# Designing a minibinder for a PTS system IIB subunit

The target is the PTS system mannose/fructose/N-acetylgalactosamine-transporter subunit IIB from the Terrabacteria group.

Target sequence: MIVQVRLDERLIHGEVTTKWLSHLKATHIVVVNDAMANDKFQRNLLKMSVPTNYKCLILSVEKAIDILNDTRSEKLAIFVVVRNPQDLLTLVENVPSINEVNIANFGYLVKADVENKTMINRCLSLDEDDIRCIRLVQEKVPNNYHQVLSDTQKINIKI

Starting binder sequence: SALERIFRLLIALGGARFVRRVHEAYLRKYGSDEEDAEDVRILKEAFRLYLRWARENGRENED

This is the structural model for those sequences.
Amino acid sequence: MIVQVRLDERLIHGEVTTKWLSHLKATHIVVVNDAMANDKFQRNLLKMSVPTNYKCLILSVEKAIDILNDTRSEKLAIFVVVRNPQDLLTLVENVPSINEVNIANFGYLVKADVENKTMINRCLSLDEDDIRCIRLVQEKVPNNYHQVLSDTQKINIKI
Amino acid sequence: SALERIFRLLIALGGARFVRRVHEAYLRKYGSDEEDAEDVRILKEAFRLYLRWARENGRENED
Repeated sequence: MIVQVRLDERLIHGEVTTKWLSHLKATHIVVVNDAMANDKFQRNLLKMSVPTNYKCLILSVEKAIDILNDTRSEKLAIFVVVRNPQDLLTLVENVPSINEVNIANFGYLVKADVENKTMINRCLSLDEDDIRCIRLVQEKVPNNYHQVLSDTQKINIKI
Repeated sequence: SALERIFRLLIALGGARFVRRVHEAYLRKYGSDEEDAEDVRILKEAFRLYLRWARENGRENED
């Protein structure tokens, strides 16, 4: 079962990710990013940044869709992390079992120098295509919110 | 370069305290076993450069 899909441009966000894993009672973390999946150095580093009591997979978007749709994944508590709104939308469109989305952090590391962005708050700075993708995600997944830290309030964010 | 990409990822992961814990876990797993020496060498160098940078910039106790 996918317990949450989190949009976070940092992917593994220090102790924030570990606290989310504990809060969600996750057993597996799946990081979905083509560049990370195809770079053995970065993949190794990401795996090492997750406590060893969790299973950590670093997958391309295509492989993640395949694995997350496999019925053997239904018994697991899977925390999914994706870097950008475009990949988030692709997952949501192709993985029907995604029922909860956290729109947490994007636009201050990736696309930091991109012009014509809407600053939603200190964690979300979005260009027009980011907004388009997130709106489509919100339409497909009614249980969506903005929550950076696991011990803070969920914010109902209208993009 | 690989070193630059890895350094950027270390910056994204968190502060120096978190990175030091990851580095220690890495050394426990890949200590002096050199079968994949290139990969291990590059990651060790990236950790060393990051931690030196954090110390030189007064950031070694962050996060």

All structures and outcomes here come from computational predictions of the binding interface, not from measurements.

## Candidate 1

How does Arg5→Asp/Arg21→His/Ile42→Tyr affect the starting design's binding?

Prediction: Binding is greatly impaired. Originally, binder Arg5 (helix 1) and Arg21 (helix 2) form salt bridges with target Asp39 and Glu15, respectively, while binder Ile42 (helix 3) rests against target Phe41. The candidate cannot be placed reliably. An aspartate facing target Asp39 may be repelled, but no substitution can be blamed alone. The starting design remains the reference, the best design so far, on which each new candidate is built and against which it is judged.

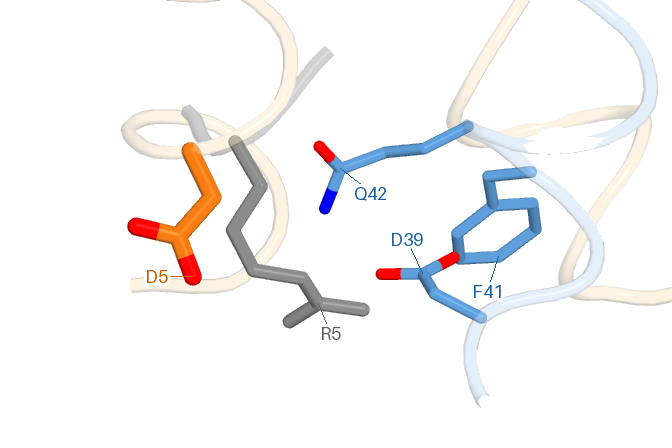
Binder Arg5→Asp, with the old side chain gray, the new one orange, and target Asp39, Phe41 and Gln42 blue. The close-ups each come from a single predicted structure, whose polar contacts are dashed; the discussion ignores those that don't recur across predictions.

## Candidate 2

Does Ala12→Arg weaken binding?

Prediction: Yes, severely. In the reference, binder Ala12 in helix 1 hydrogen-bonds through its backbone to target Arg10. With arginine, no dependable binding arrangement emerges, plausibly because positive charges are brought together. Alanine stays.

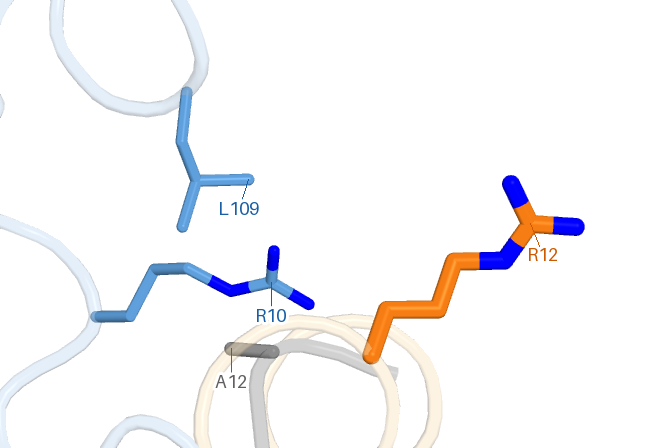
Binder Ala12→Arg, overlaid on the reference pose, with target Arg10 and Leu109.

## Candidate 3

Leu13→Ile/Phe18→Ile/Glu38→Leu would impair recognition of the target. True?

Prediction: True, recognition would be greatly impaired. Binder Leu13 (helix 1) lies against target Ile12 and Leu45 and shares a backbone hydrogen bond with target Gly14. Binder Phe18 (helix 2) covers target Gly14 and Ser49, while binder Glu38 (helix 3) only grazes target Phe41. The candidate's placement is uncertain. Isoleucine may fit poorly despite being hydrophobic, though the effects cannot be separated. None is kept.

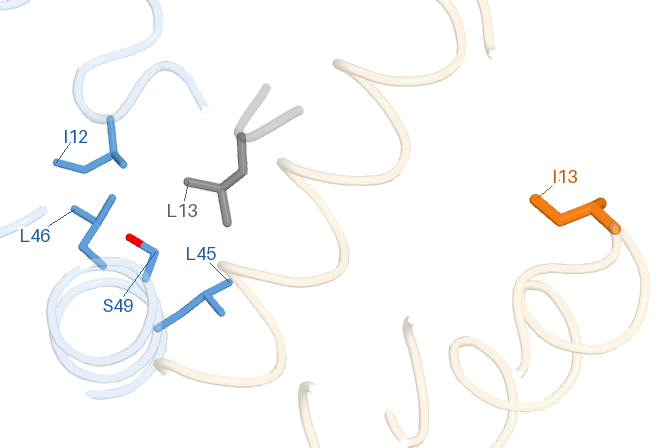
Binder Leu13→Ile, overlaid on the reference pose, with target Ile12, Leu45, Leu46 and Ser49.

## Candidate 4

Is the Ala25→Leu variant a stronger binder?

Prediction: No, it is a weaker binder. Binder Ala25 in helix 2 lightly brushes target Met48. With leucine, the binder finds no convincing position, suggesting too little room for a larger side chain. The reference stands.

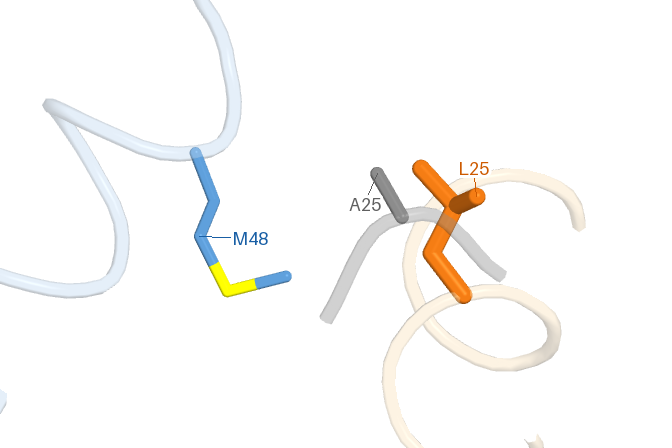
Binder Ala25→Leu beside target Met48.

## Candidate 5

Characterise the binding outcome of Tyr26→Phe.

Prediction: Improved binding. Either ring at this helix 2 position lies against target Met48. Elsewhere, binder Leu9 gains contact with target Met36, and binder Lys29 loses contact with target Met48. Removing the hydroxyl may ease packing in this particular setting, although the contacts do not clearly explain the gain. This candidate becomes the reference.

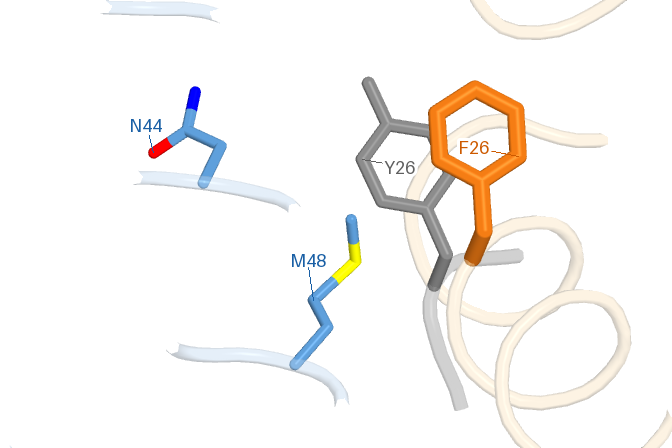
Binder Tyr26→Phe with target Asn44 and Met48.

## Candidate 6

Does Arg21→His weaken binding?

Prediction: Yes, it does. Binder Arg21 rests against target Glu15 and forms a salt bridge with it, whereas histidine makes no lasting contact. Binder Ala12 gains packing against target Arg10, but binder Ile6 and Val22 lose target Phe41 and Met48, respectively. Shorter and mostly uncharged, histidine probably cannot replace the charge pairing. Arginine stays.

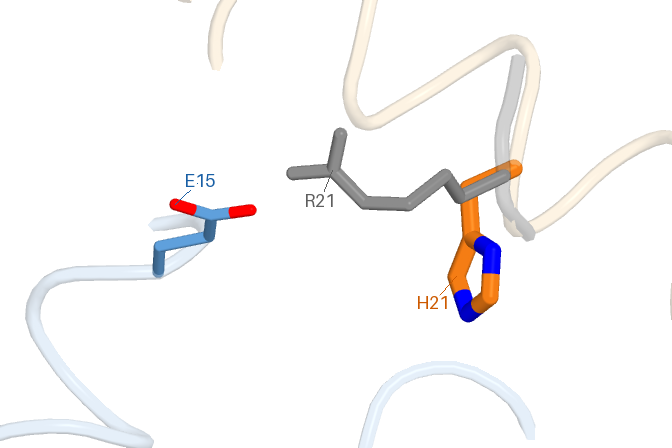
Binder Arg21→His with target Glu15.

## Candidate 7

Phe26→Trp would impair recognition of the target. True?

Prediction: True, recognition would be impaired. Tryptophan still meets target Met48, but binder Leu9 loses its packing against target Met36, as does binder Arg21 against target Glu15. The larger ring may shift how the binder sits. Phenylalanine is retained.

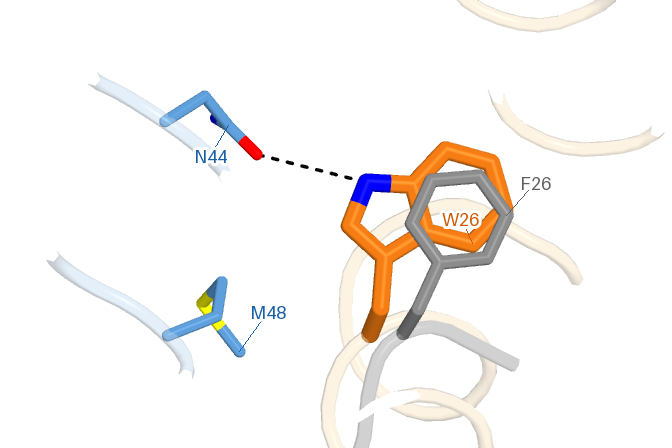
Binder Phe26→Trp with target Asn44 and Met48.

## Candidate 8

Is the Arg5→Phe variant a stronger binder?

Prediction: No, it is much weaker. Phenylalanine cannot reproduce the salt bridge from binder Arg5 to target Asp39, and the modelled complex becomes unreliable. Because this substitution comes alone, it points to that charge pair as an important anchor. The reference is unchanged.

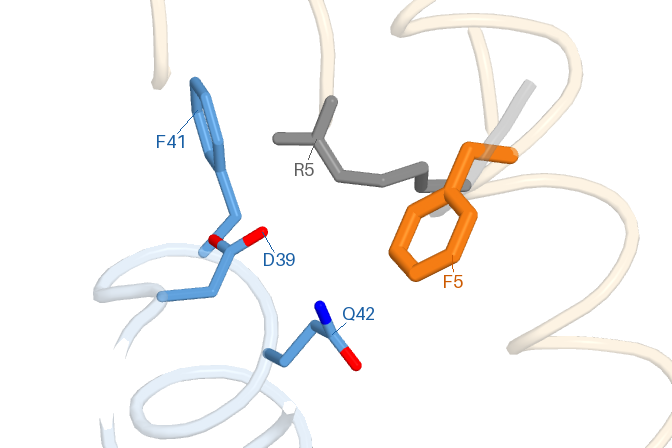
Binder Arg5→Phe with target Asp39, Phe41 and Gln42.

## Candidate 9

What is the binding outcome of Arg5→Lys/Leu43→Trp/Phe47→Ala?

Prediction: Greatly impaired binding. In the reference, binder Arg5 pairs with target Asp39. On helix 3, binder Leu43 skims target Phe41 and binder Phe47 meets target Leu45. The candidate has no trustworthy placement. Lysine keeps the charge, so its shorter reach, tryptophan's bulk or the space left by alanine could be responsible. All are discarded.

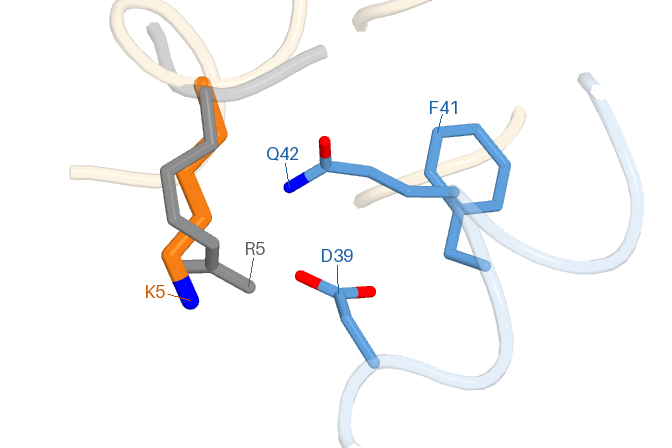
Binder Arg5→Lys with target Asp39, Phe41 and Gln42.

## Candidate 10

Does Arg20→Glu/Tyr30→Phe/Asp36→His weaken binding?

Prediction: No, it strengthens it greatly. None of the original residues holds a steady contact with the target. Now binder Phe30 (helix 2) rests against target Asn44, which binder His36, in a loop, also brushes. Binder Glu20 (helix 2) makes no lasting contact.

The surrounding packing shifts too. Binder Ile6 and Val22 gain target Leu45, and binder Ala12 settles against target Arg10. Binder Leu9, Leu10 and Arg21 lose packing against target Leu46, Leu45 and Glu15, respectively, though the salt bridge to Glu15 survives. The binder may sit better along the target helix, but no single substitution can take the credit. This candidate becomes the reference.

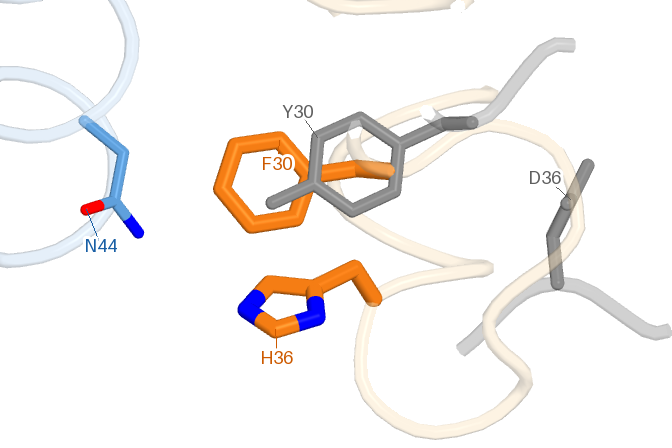
Binder Tyr30→Phe/Asp36→His with target Asn44.

## Candidate 11

Ile6→Leu/Ile42→Arg/Leu43→Asn would impair recognition of the target. True?

Prediction: True, and severely. In the reference, binder Ile6 (helix 1) and Leu43 both contact target Phe41 and Leu45, and binder Ile42 contacts target Phe41. Afterwards, binder Leu6 only grazes target Gln42 and Leu45, binder Asn43 only grazes its former partners, and binder Arg42 has no steady partner. Binder Phe26 also loses target Asn44. Together, the substitutions appear to loosen the cover over a hydrophobic patch. None is kept.

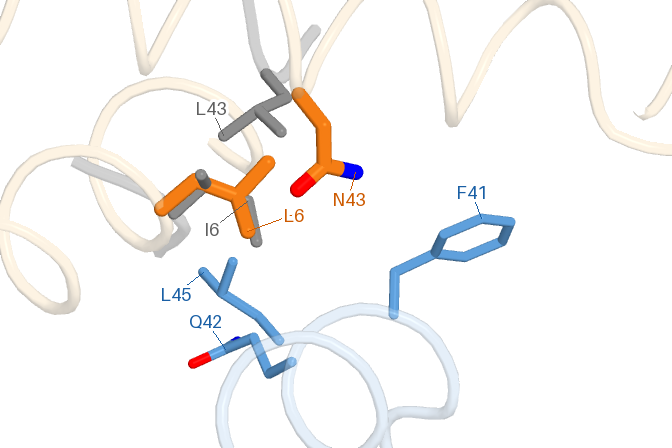
Binder Ile6→Leu/Leu43→Asn with target Phe41, Gln42 and Leu45.

## Candidate 12

Is the Phe26→Tyr variant a stronger binder?

Prediction: No, it binds about as well. Both rings contact target Phe41, Asn44, Leu45 and Met48. Phenylalanine's advantage in candidate 5 therefore seems to depend on its surroundings, which now accommodate the hydroxyl. The reference keeps phenylalanine.

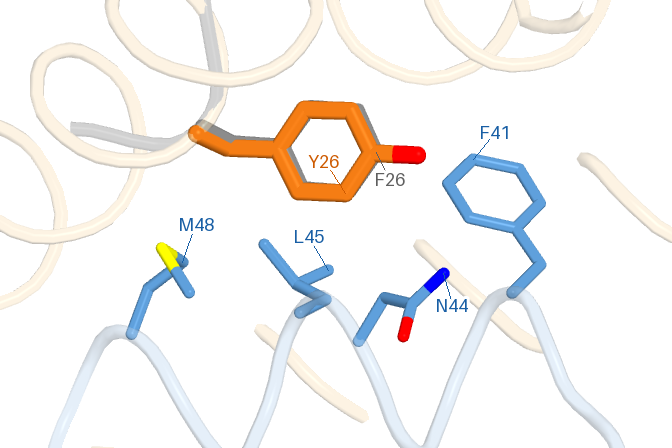
Binder Phe26→Tyr with target Phe41, Asn44, Leu45 and Met48.

## Candidate 13

Characterise the binding outcome of Arg21→Glu/Lys29→Phe/Leu43→Tyr.

Prediction: Greatly impaired binding. In the current reference, binder Arg21 pairs with target Glu15, binder Lys29 lies along target Met48, and binder Leu43 meets target Phe41 and Leu45. The new contacts are too uncertain to read. Repulsion between glutamates is plausible, as is crowding by the added rings. The reference stands.

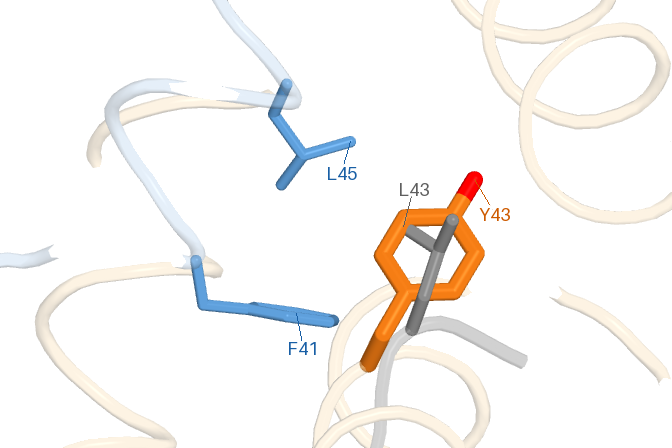
Binder Leu43→Tyr with target Phe41 and Leu45.

## Candidate 14

Does Arg21→Pro/Asp39→Ala/Leu43→Phe weaken binding?

Prediction: Yes, by a wide margin. The substitutions remove the salt bridge to target Glu15, shorten binder Asp39 (helix 3) where it meets target Phe41, and enlarge binder Leu43 beside target Phe41 and Leu45. No reliable complex emerges. Proline may also distort helix 2, but its effect is not isolated. Nothing is carried forward.

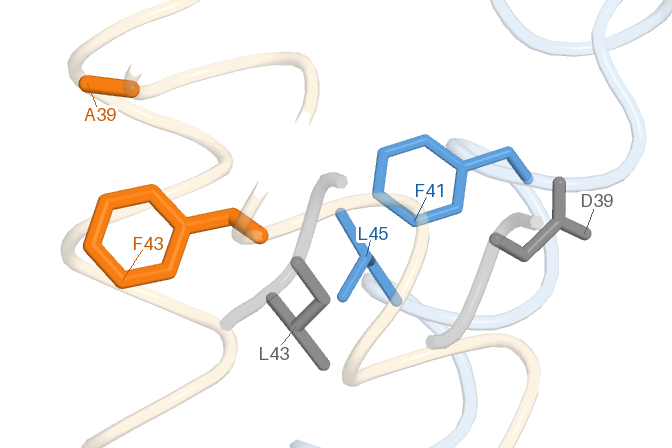
Binder Asp39→Ala/Leu43→Phe with target Phe41 and Leu45.

## Candidate 15

Ala12→Gln would impair recognition of the target. True?

Prediction: Not true; recognition stays about steady. Glutamine preserves the backbone hydrogen bond to target Arg10, while packing moves from that residue to target Leu109. Tolerance of this longer, neutral side chain suggests that charge contributes to arginine's result in candidate 2. The reference keeps alanine.

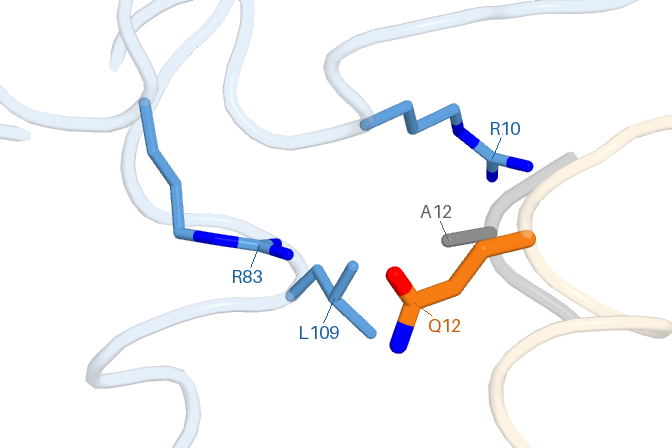
Binder Ala12→Gln with target Arg10, Arg83 and Leu109.

## Candidate 16

Is the Arg5→Phe/Leu9→Ile/Phe30→Arg variant a stronger binder?

Prediction: No, it is far weaker. In the reference, binder Arg5 pairs with target Asp39, binder Leu9 (helix 1) meets target Gln42 and Leu45, and binder Phe30 meets target Asn44. The candidate cannot be positioned with confidence. Arg5→Phe is very damaging alone in candidate 8 and may suffice here, leaving the other effects unknown. None is kept.

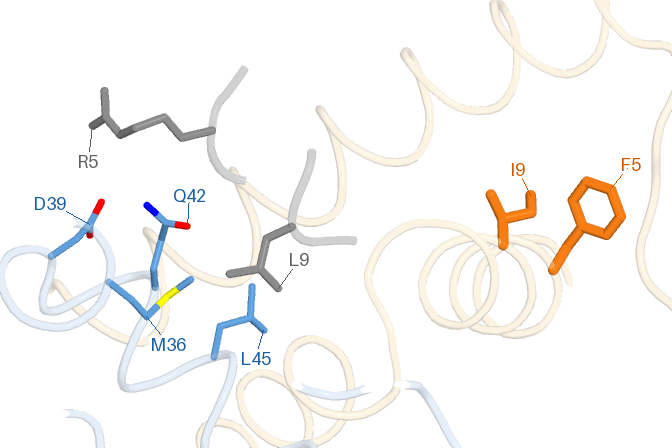
Binder Arg5→Phe/Leu9→Ile, overlaid on the reference pose, with target Met36, Asp39, Gln42 and Leu45.

## What this target wants from a binder

Candidate 10 is the best design overall, with a confidently modelled interface and far better predicted binding than the start. It carries Arg20→Glu/Tyr26→Phe/Tyr30→Phe/Asp36→His.

Final binder sequence: SALERIFRLLIALGGARFVERVHEAFLRKFGSDEEHAEDVRILKEAFRLYLRWARENGRENED

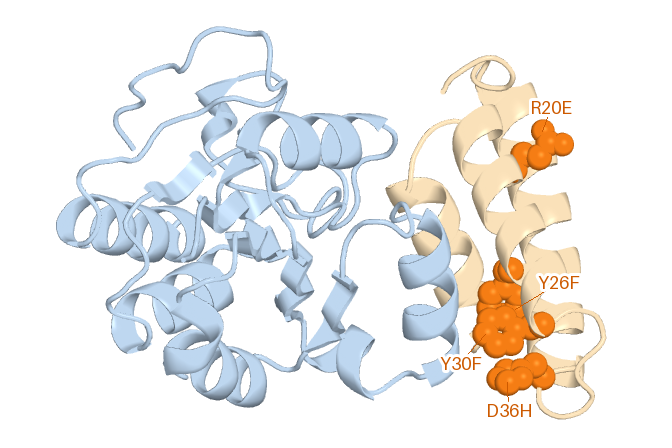
The whole final complex, with the target pale blue, the binder pale orange, and side chains that differ from the start as orange spheres.

The predictions favor a closely fitted hydrophobic face against target Phe41, Leu45 and Met48. Binder Ile6, Leu9, Val22, Ile42 and Leu43 supply aliphatic packing, with a small residue at position 25 and phenylalanine at 26, where tyrosine does about as well in the final setting. Binder Phe30 extends this face to target Asn44, although its individual benefit is unknown.

They also favor arginines at binder positions 5 and 21, paired with target Asp39 and Glu15. Binder positions 12 and 13 hold target Arg10 and Gly14 through backbone hydrogen bonds, with binder Phe18 packed alongside. Neutral alanine or glutamine suits position 12.

On the binder, the predictions argue against losing either salt bridge, placing arginine at 12, or adding bulk with leucine at 25 or tryptophan at 26. Polar residues at 42 and 43 and aromatic rings at 43 also look unfavorable, though that evidence comes only from combined substitutions.